# Designing a nanobody against a molybdopterin synthase sulfur carrier

The target is the sulfur carrier subunit of molybdopterin synthase from Chloroflexota, a small protein involved in making the molybdenum cofactor.

Target sequence: MEIKVHLFSILGDLLPAEARRGQATVSLSDGATVGDLLRQLGVDRRLGCQADEVVPRAGWQVTVNDRYEADPGRVLHDGELVRIFPPVAGG

Starting nanobody (VHH): EVQLVESGGGVVQPGGSLRLSCVASRILPSDNRMAWYRQTPGNQRDWLATIITPDAMIYADSVKGRFTVSRDNAKNTVYLQMNSLRPEDTALYYCRDNDNKYWGQGTLVTVSS

Co-folded model of the target and the binder:
């Protein structure tokens, strides 16, 4: 399946340099979850999270199809959009 | 130090297929990012595809649907399956280890003349 990703701020460096401003379409196995996507991209390693902290609840925000998502077990489907935002100031 | 060796290039008719291989001289980490590029004379190298893991790949729009990158970590090898080849795919094809910035020597693909 293909998942559209938009990795903001420092996370954009996880994508190929030729990728357009932190955006790419990632080909994944069917049945992959949000957590699987973030691990495959190396988001956990880039943010210094523990292996079991795939979705950063305290700092970074994740959306799927423009809706906030806190469950790393959320199963992804072909064509869905995952965005990862830095923390908002004051938030 | 890693040496990358591409193979599988050759001459093929338009619409044909080829499978390129890239063998590394040392065992690569399973999450090491590997990529394919190509270059025509007088031009910069064009990025084609990146494979992060056997289950996570990113493609340039120009080859999406026609080219497939894959990885066999047990054989320390990355593949590029090229289908529906066109004359404009004629180029020198390079494998790259993007994390360590090593390049292979390249393998020539010629699509019909």
């Amino acid at each position: 399946m293909e998942i559209k990703v938009h990795l903001f701020s420092i996370l954009g460096d996880l994508l190929p340099a030729e990728a357009r401003r932190g955006q790419a379409t990632v080909s994944l196995s069917d049945g992959a979850t949000v957590g699987d996507l973030l691990r495959q991209l190396g988001v956990d390693r880039r943010l210094g999270c523990q292996a079991d902290e795939v979705v950063p609840r305290a700092g970074w925000q994740v959306t799927v199809n423009d809706r906030y998502e806190a469950d790393p077990g959320r199963v992804l489907h072909d064509g869905e959009l995952v965005r990862i935002f830095p923390p908002v100031a004051g938030g | 130090e890693v040496q990358l060796v591409e193979s599988g290039g050759g001459v093929v008719q338009p619409g044909g297929s080829l499978r390129l291989s890239c063998v590394a001289s040392r065992i690569l980490p399973s999450d090491n990012r590997m990529a394919w590029y190509r270059q025509t004379p007088g031009n910069q190298r064009d990025w084609l595809a990146t494979i992060i893991t056997p289950d996570a790949m990113i493609y340039a729009d120009s080859v999406k649907g026609r080219f497939t990158v894959s990885r066999d970590n047990a054989k320390n090898t990355v593949y590029l399956q090229m289908n529906s080849l066109r004359p404009e795919d004629t180029a020198l094809y390079y494998c790259r280890d993007n994390d360590n910035k090593y390049w292979g020597q390249g393998t020539l693909v010629t699509v019909s003349s």

The site combines helical target residues (Asp13, Leu14, Gln40, Leu41, Arg45), a strand from Ala24 to Leu28, and loop residues including Pro16, Glu18 and Ser29. Numbering is sequential along each chain, with no antibody scheme applied.

All structures and binding effects here are computed estimates that only experiments could confirm. Each trial modifies the working design, the best so far, which is initially the starting nanobody.

## Trial 1

In the binder's CDR2, Asp55 goes to Ile and Tyr59 to Val. Asp55 hydrogen-bonds to target Ser29, while Tyr59 only grazes target Ser27. With these replacements, the binder is predicted to bind far worse. No reliable pose emerges, perhaps partly because isoleucine's side chain cannot hydrogen-bond.

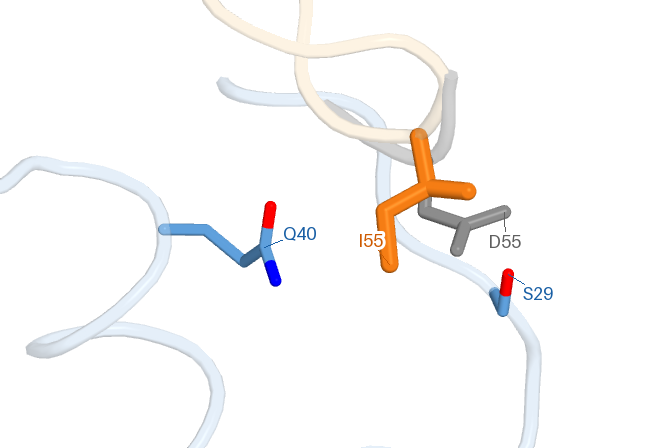
Asp55 to Ile near target Ser29 and Gln40, with the old side chain gray, the new one orange and target residues blue. Only one of the repeated predictions is pictured each time, with dashes for its possible hydrogen bonds; the text follows the consensus of the predictions, so the two can differ.

## Trial 2

Binder Arg33 (CDR1) goes to Gln and Pro54 (CDR2) to Ile. Arg33 hydrogen-bonds to the backbone of target Leu14; Pro54 has no consistent partner. The takeaway is that predicted binding deteriorates sharply. The placement becomes uncertain: glutamine may lack arginine's reach, or the loop may need proline's rigidity.

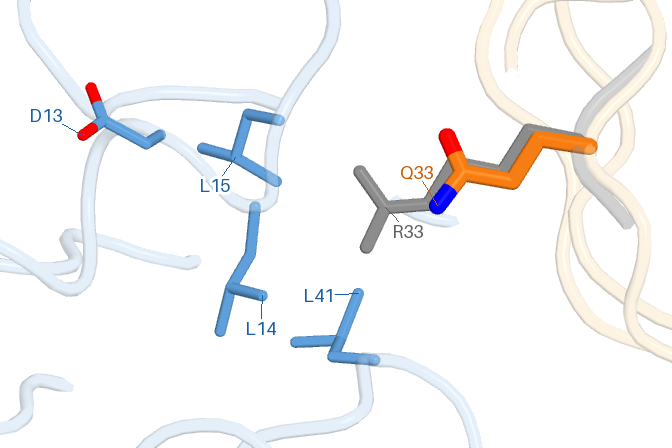
Arg33 to Gln, overlaid on the earlier pose, near target Asp13 and Leu14.

## Trial 3

Binder Arg33 goes to Gly and Met57 (CDR2) to Lys. Arg33 bonds to target Leu14, and Met57 rests against target Ser27, the two backbones hydrogen-bonded. The computed effect on binding is strongly unfavorable, with no dependable pose. Lysine could keep the backbone bond, so losing the arginine is the likelier cause.

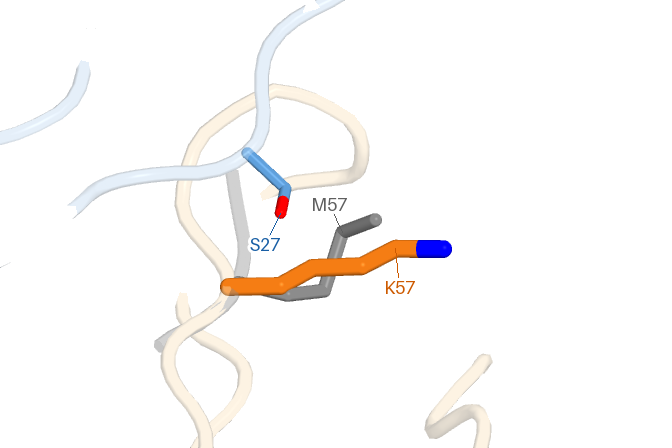
Met57 to Lys, overlaid on the earlier pose, beside target Ser27.

## Trial 4

Binder Asp31 (CDR1) goes to Gly and Ala56 (CDR2) to Glu. Asp31 forms a salt bridge with target Arg45, and Ala56 lies against target Gln40. This variant is expected to bind much worse and has no trustworthy placement. Glutamate may be too large for alanine's space, though the pairing prevents a firm attribution.

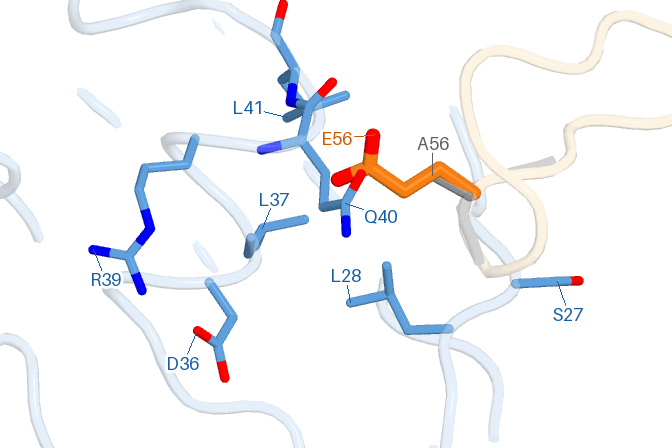
Ala56 to Glu, overlaid on the earlier pose, near target Leu28, Leu37 and Gln40.

## Trial 5

Binder Arg33 goes to Gln and Asp55 to Asn, altering the hydrogen-bond partners of target Leu14 and Ser29. Modelled binding falls steeply, and no clear pose remains. Both new side chains are polar but neutral, so charge or reach may matter beyond polarity alone.

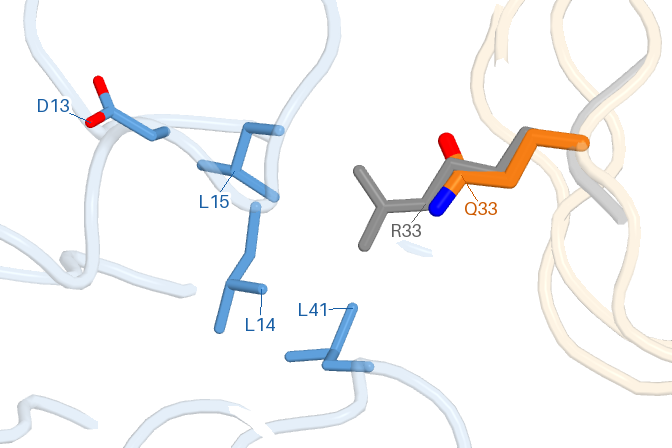
Arg33 to Gln, superposed on the earlier pose, with target Leu14, Leu15 and Leu41.

## Trial 6

Binder Arg33, bonded to target Leu14, goes to Thr, and Ala56, against target Gln40, goes to Ile. The predicted effect is heavily unfavorable, leaving the docking unresolved. Threonine is probably too short to reach the target backbone, and branched isoleucine may crowd its neighbors.

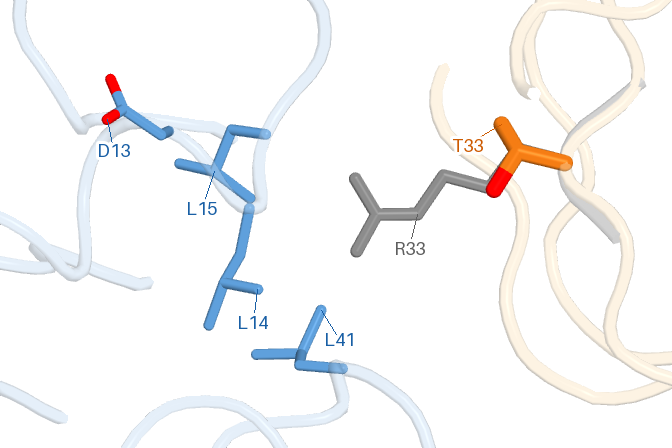
Arg33 to Thr, overlaid on the earlier pose, near target Asp13 and Leu14.

## Trial 7

In the binder's CDR2, Ile52 goes to Phe and Tyr59 to Leu. Ile52 just brushes target Gln40 and Leu41, as Tyr59 does Ser27. With this pair, the binder is predicted to bind far better, and it becomes the working design.

Phe52 now packs against target Leu41. Leu59 makes no lasting contact, and binder framework Tyr37 loses its hydrogen bond to target Glu18. The larger aromatic ring plausibly reaches a hydrophobic surface that isoleucine left uncovered, although Leu59 may also contribute.

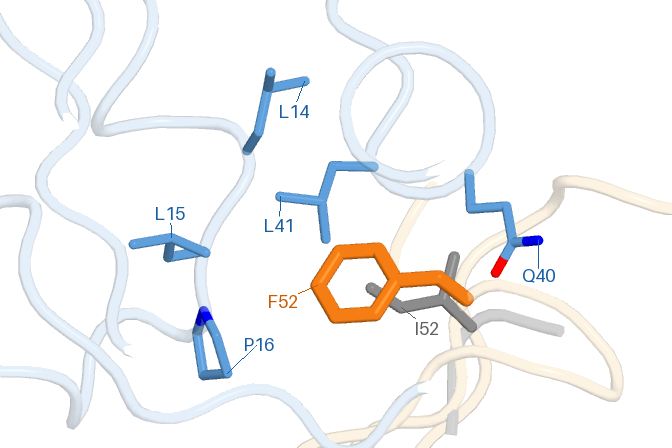
Ile52 to Phe among target Leu14, Pro16, Gln40 and Leu41.

## Trial 8

Binder Ala56 goes to Ile and Ile58 (CDR2) to Leu. Ala56 meets target Gln40, and Ile58 nestles against target Pro16, Ala24 and Val26. Predicted binding deteriorates greatly, with no convincing pose. Leucine stays hydrophobic, so the trouble may be its different branching or the extra bulk at 56.

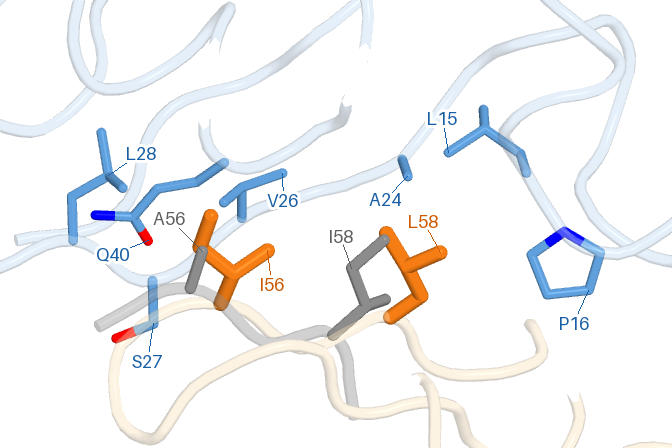
Ile58 to Leu and Ala56 to Ile, near target Pro16, Ala24, Val26 and Gln40.

## Trial 9

Binder Asp31 goes to Leu and Phe52 to Glu. Asp31 touches and ion-pairs with target Arg45; Phe52 covers target Leu41. The computed effect is very unfavorable, and the binder finds no settled position. Placing a carboxylate against leucine is likely costly, since nothing there compensates for shedding water.

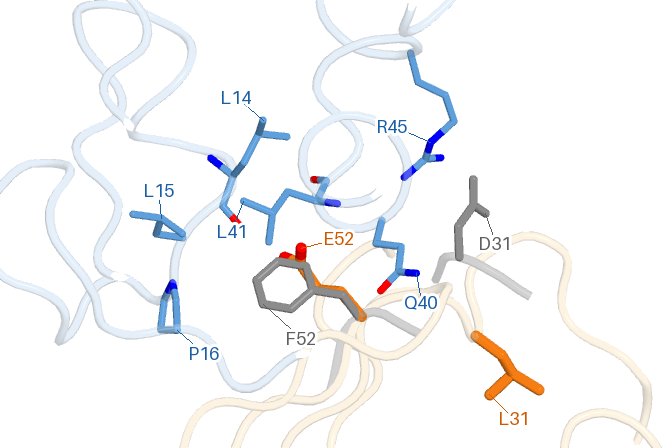
Phe52 to Glu and Asp31 to Leu, overlaid on the earlier pose, near target Leu41 and Arg45.

## Trial 10

Binder Asp55, bonded to target Ser29, goes to Asn, and Ala56, beside target Gln40, goes to Arg. The variant is expected to bind far worse and cannot be placed reliably. Asparagine preserves aspartate's shape, which makes the long arginine the more obvious suspect.

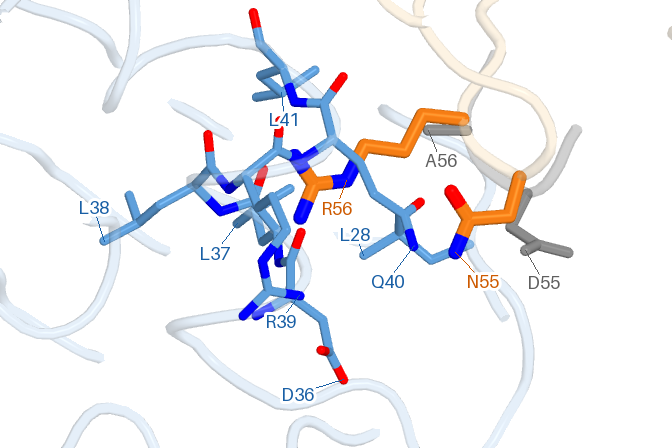
Ala56 to Arg and Asp55 to Asn, overlaid on the earlier pose, near target Leu28, Leu37 and Gln40.

## Trial 11

Binder Arg33 goes to Met and Phe52 back to Ile. In the working design, Arg33 bonds to the backbone of target Asp13 and Leu14, and Phe52 contacts target Leu41. Modelled binding drops sharply, with no credible pose. The starting design docks with Ile52, which points toward methionine: it is long, but its side chain donates no hydrogen bonds.

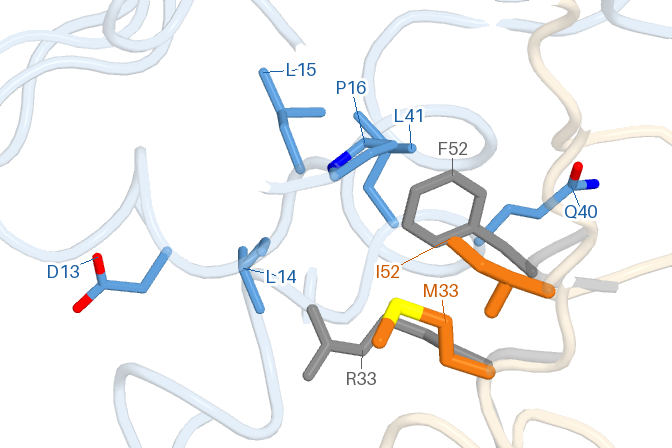
Arg33 to Met and Phe52 to Ile, overlaid on the earlier pose, near target Asp13, Leu14 and Leu41.

## Trial 12

Binder Asp55 goes to Ala and Ala56 to Tyr, at the contacts with target Ser29 and Gln40. The predicted effect is strongly unfavorable, and the pose is indeterminate. Alanine gives up the side-chain hydrogen bond, while tyrosine probably needs more room than is available.

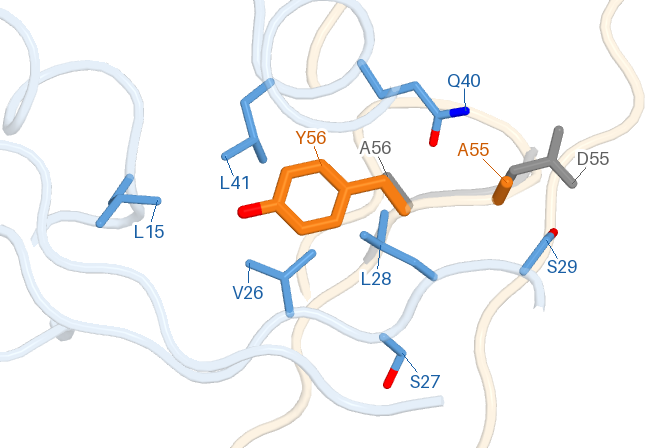
Ala56 to Tyr and Asp55 to Ala, overlaid on the earlier pose, near target Ser27, Ser29 and Gln40.

## Trial 13

Binder Asp31 goes to Gln and Ile58 to Val. Asp31 holds the salt bridge to target Arg45, and Ile58 sits on target Pro16, Ala24 and Val26. With these replacements, the binder is predicted to bind better, and both join the working design.

Gln31 has no regular partner, so the salt bridge appears dispensable. Val58 keeps all three contacts. Around target Gln40, binder Phe52 and Pro54 gain packing and Asp55 gains a backbone hydrogen bond, while Thr53 loses its packing. The smaller valine may let CDR2 settle differently, but neither replacement is tested alone.

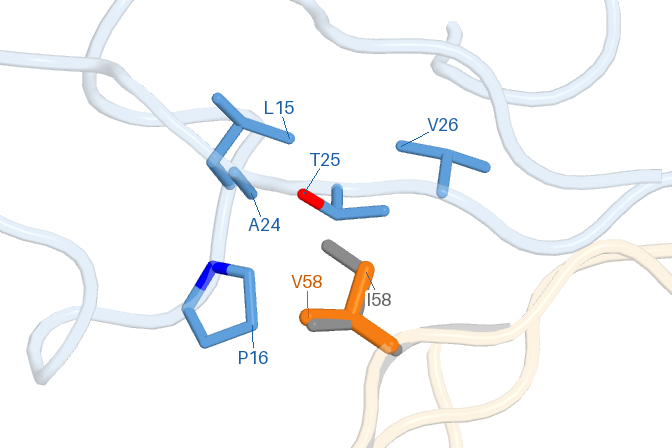
Ile58 to Val beside target Pro16, Ala24 and Val26.

## Trial 14

Binder Ala56 goes to His and Val58 to Gln. Ala56 now both touches target Gln40 and makes a backbone hydrogen bond to it; Val58 covers target Pro16, Ala24 and Val26. Predicted binding deteriorates severely, without a reliable pose. Histidine adds bulk, and a polar amide probably suits the nonpolar patch poorly.

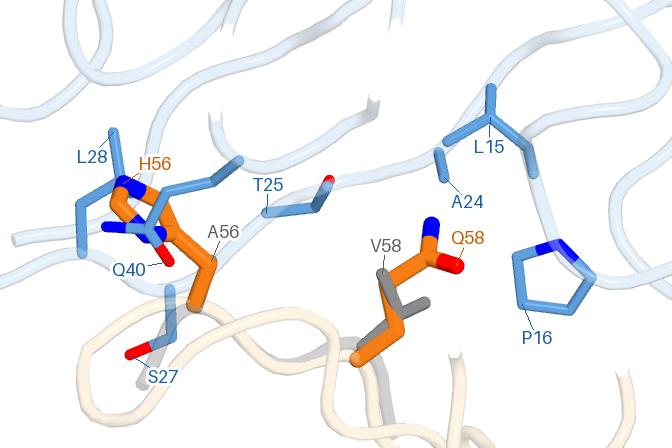
Ala56 to His and Val58 to Gln, overlaid on the earlier pose, near target Pro16, Ala24 and Gln40.

## Trial 15

Binder Phe52, against target Gln40 and Leu41, goes to Thr, and Ala56, also against Gln40, goes to Gln. The computed effect is deeply unfavorable, with the placement in doubt. Threonine likely leaves Leu41 uncovered, while glutamine may crowd position 56.

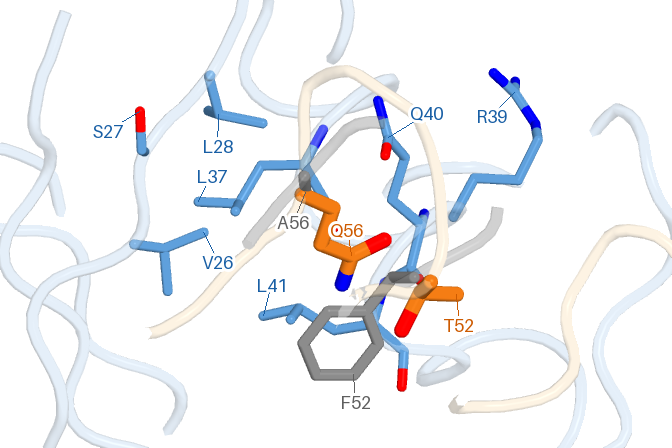
Ala56 to Gln and Phe52 to Thr, overlaid on the earlier pose, near target Gln40 and Leu41.

## Trial 16

Binder Thr50 (CDR2), which touches target Pro16, and Ala56, which bonds to target Gln40, both go to Pro. The binder is expected to bind far worse, and no firm pose results. Proline restricts the backbone and lacks an amide hydrogen, so either replacement could distort CDR2.

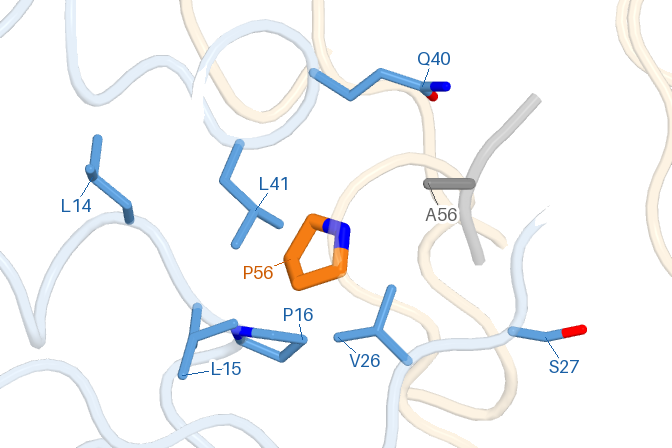
Ala56 to Pro, overlaid on the earlier pose, near target Val26, Ser27 and Gln40.

## Trial 17

Binder Thr50 goes to Tyr and Asp55 to Asn. Thr50 meets target Pro16, and Asp55 hydrogen-bonds to target Ser29 and Gln40. Modelled binding deteriorates greatly.

Tyr50 still touches Pro16, and Asn55 keeps the Ser29 bond but loses those to Gln40. Binder Phe52 and Pro54 also leave Gln40, and Val58 leaves Pro16. In exchange, binder Gln31 bonds to target Arg45, and Thr53 bonds to and packs against Gln40. The bulky tyrosine may displace the loop, or asparagine may substitute poorly for the carboxylate.

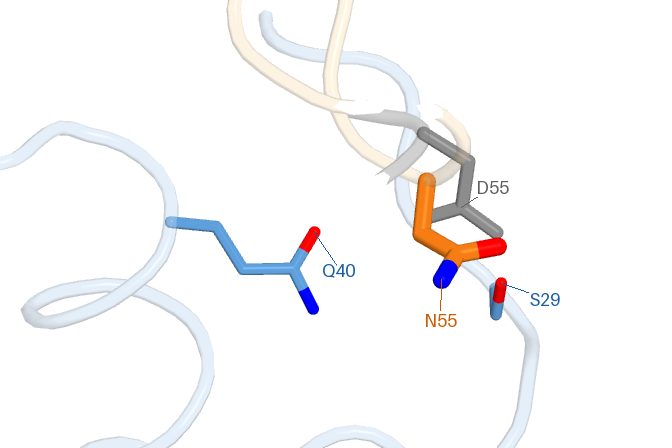
Asp55 to Asn near target Ser29 and Gln40.

## The final design

The best design overall comes from trial 13 and carries Asp31 to Gln, Ile52 to Phe, Ile58 to Val and Tyr59 to Leu. It is predicted to bind far better than the start, with moderate confidence in the modelled interface.

Final sequence: EVQLVESGGGVVQPGGSLRLSCVASRILPSQNRMAWYRQTPGNQRDWLATIFTPDAMVLADSVKGRFTVSRDNAKNTVYLQMNSLRPEDTALYYCRDNDNKYWGQGTLVTVSS

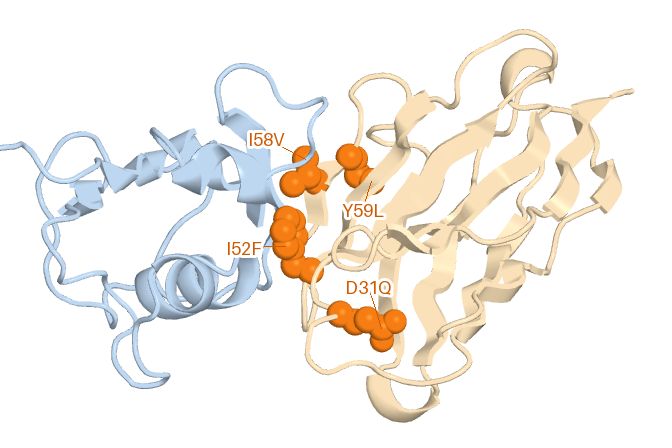
The final complex, with the target pale blue, the binder pale orange and side chains differing from the start as orange spheres.

## What this target wants

Because replacements come in pairs, preferences at single positions are inferences. The predictions favor an interface carried mainly by CDR2, with a large hydrophobic side chain, Phe52, on target Gln40 and Leu41, and a compact one, Val58, on target Pro16, Ala24 and Val26. Binder Asp55 hydrogen-bonds to target Ser29 and Gln40, small Ala56 and Pro54 sit against Gln40, and Met57 pairs its backbone with target Ser27.

On the binder's CDR1, the predictions favor a long hydrogen-bond donor, Arg33, for the backbone of target Asp13 and Leu14. Binder Asn32 bonds to target Gln40 and Arg45, with no need for a salt bridge from position 31. Binder Thr50 and framework Trp47 cover target Pro16, and Trp47 also meets Glu18.

The predictions argue against replacing Arg33 or Asp55, enlarging Ala56, putting polar side chains at 52 or 58, and placing proline or tyrosine at 50.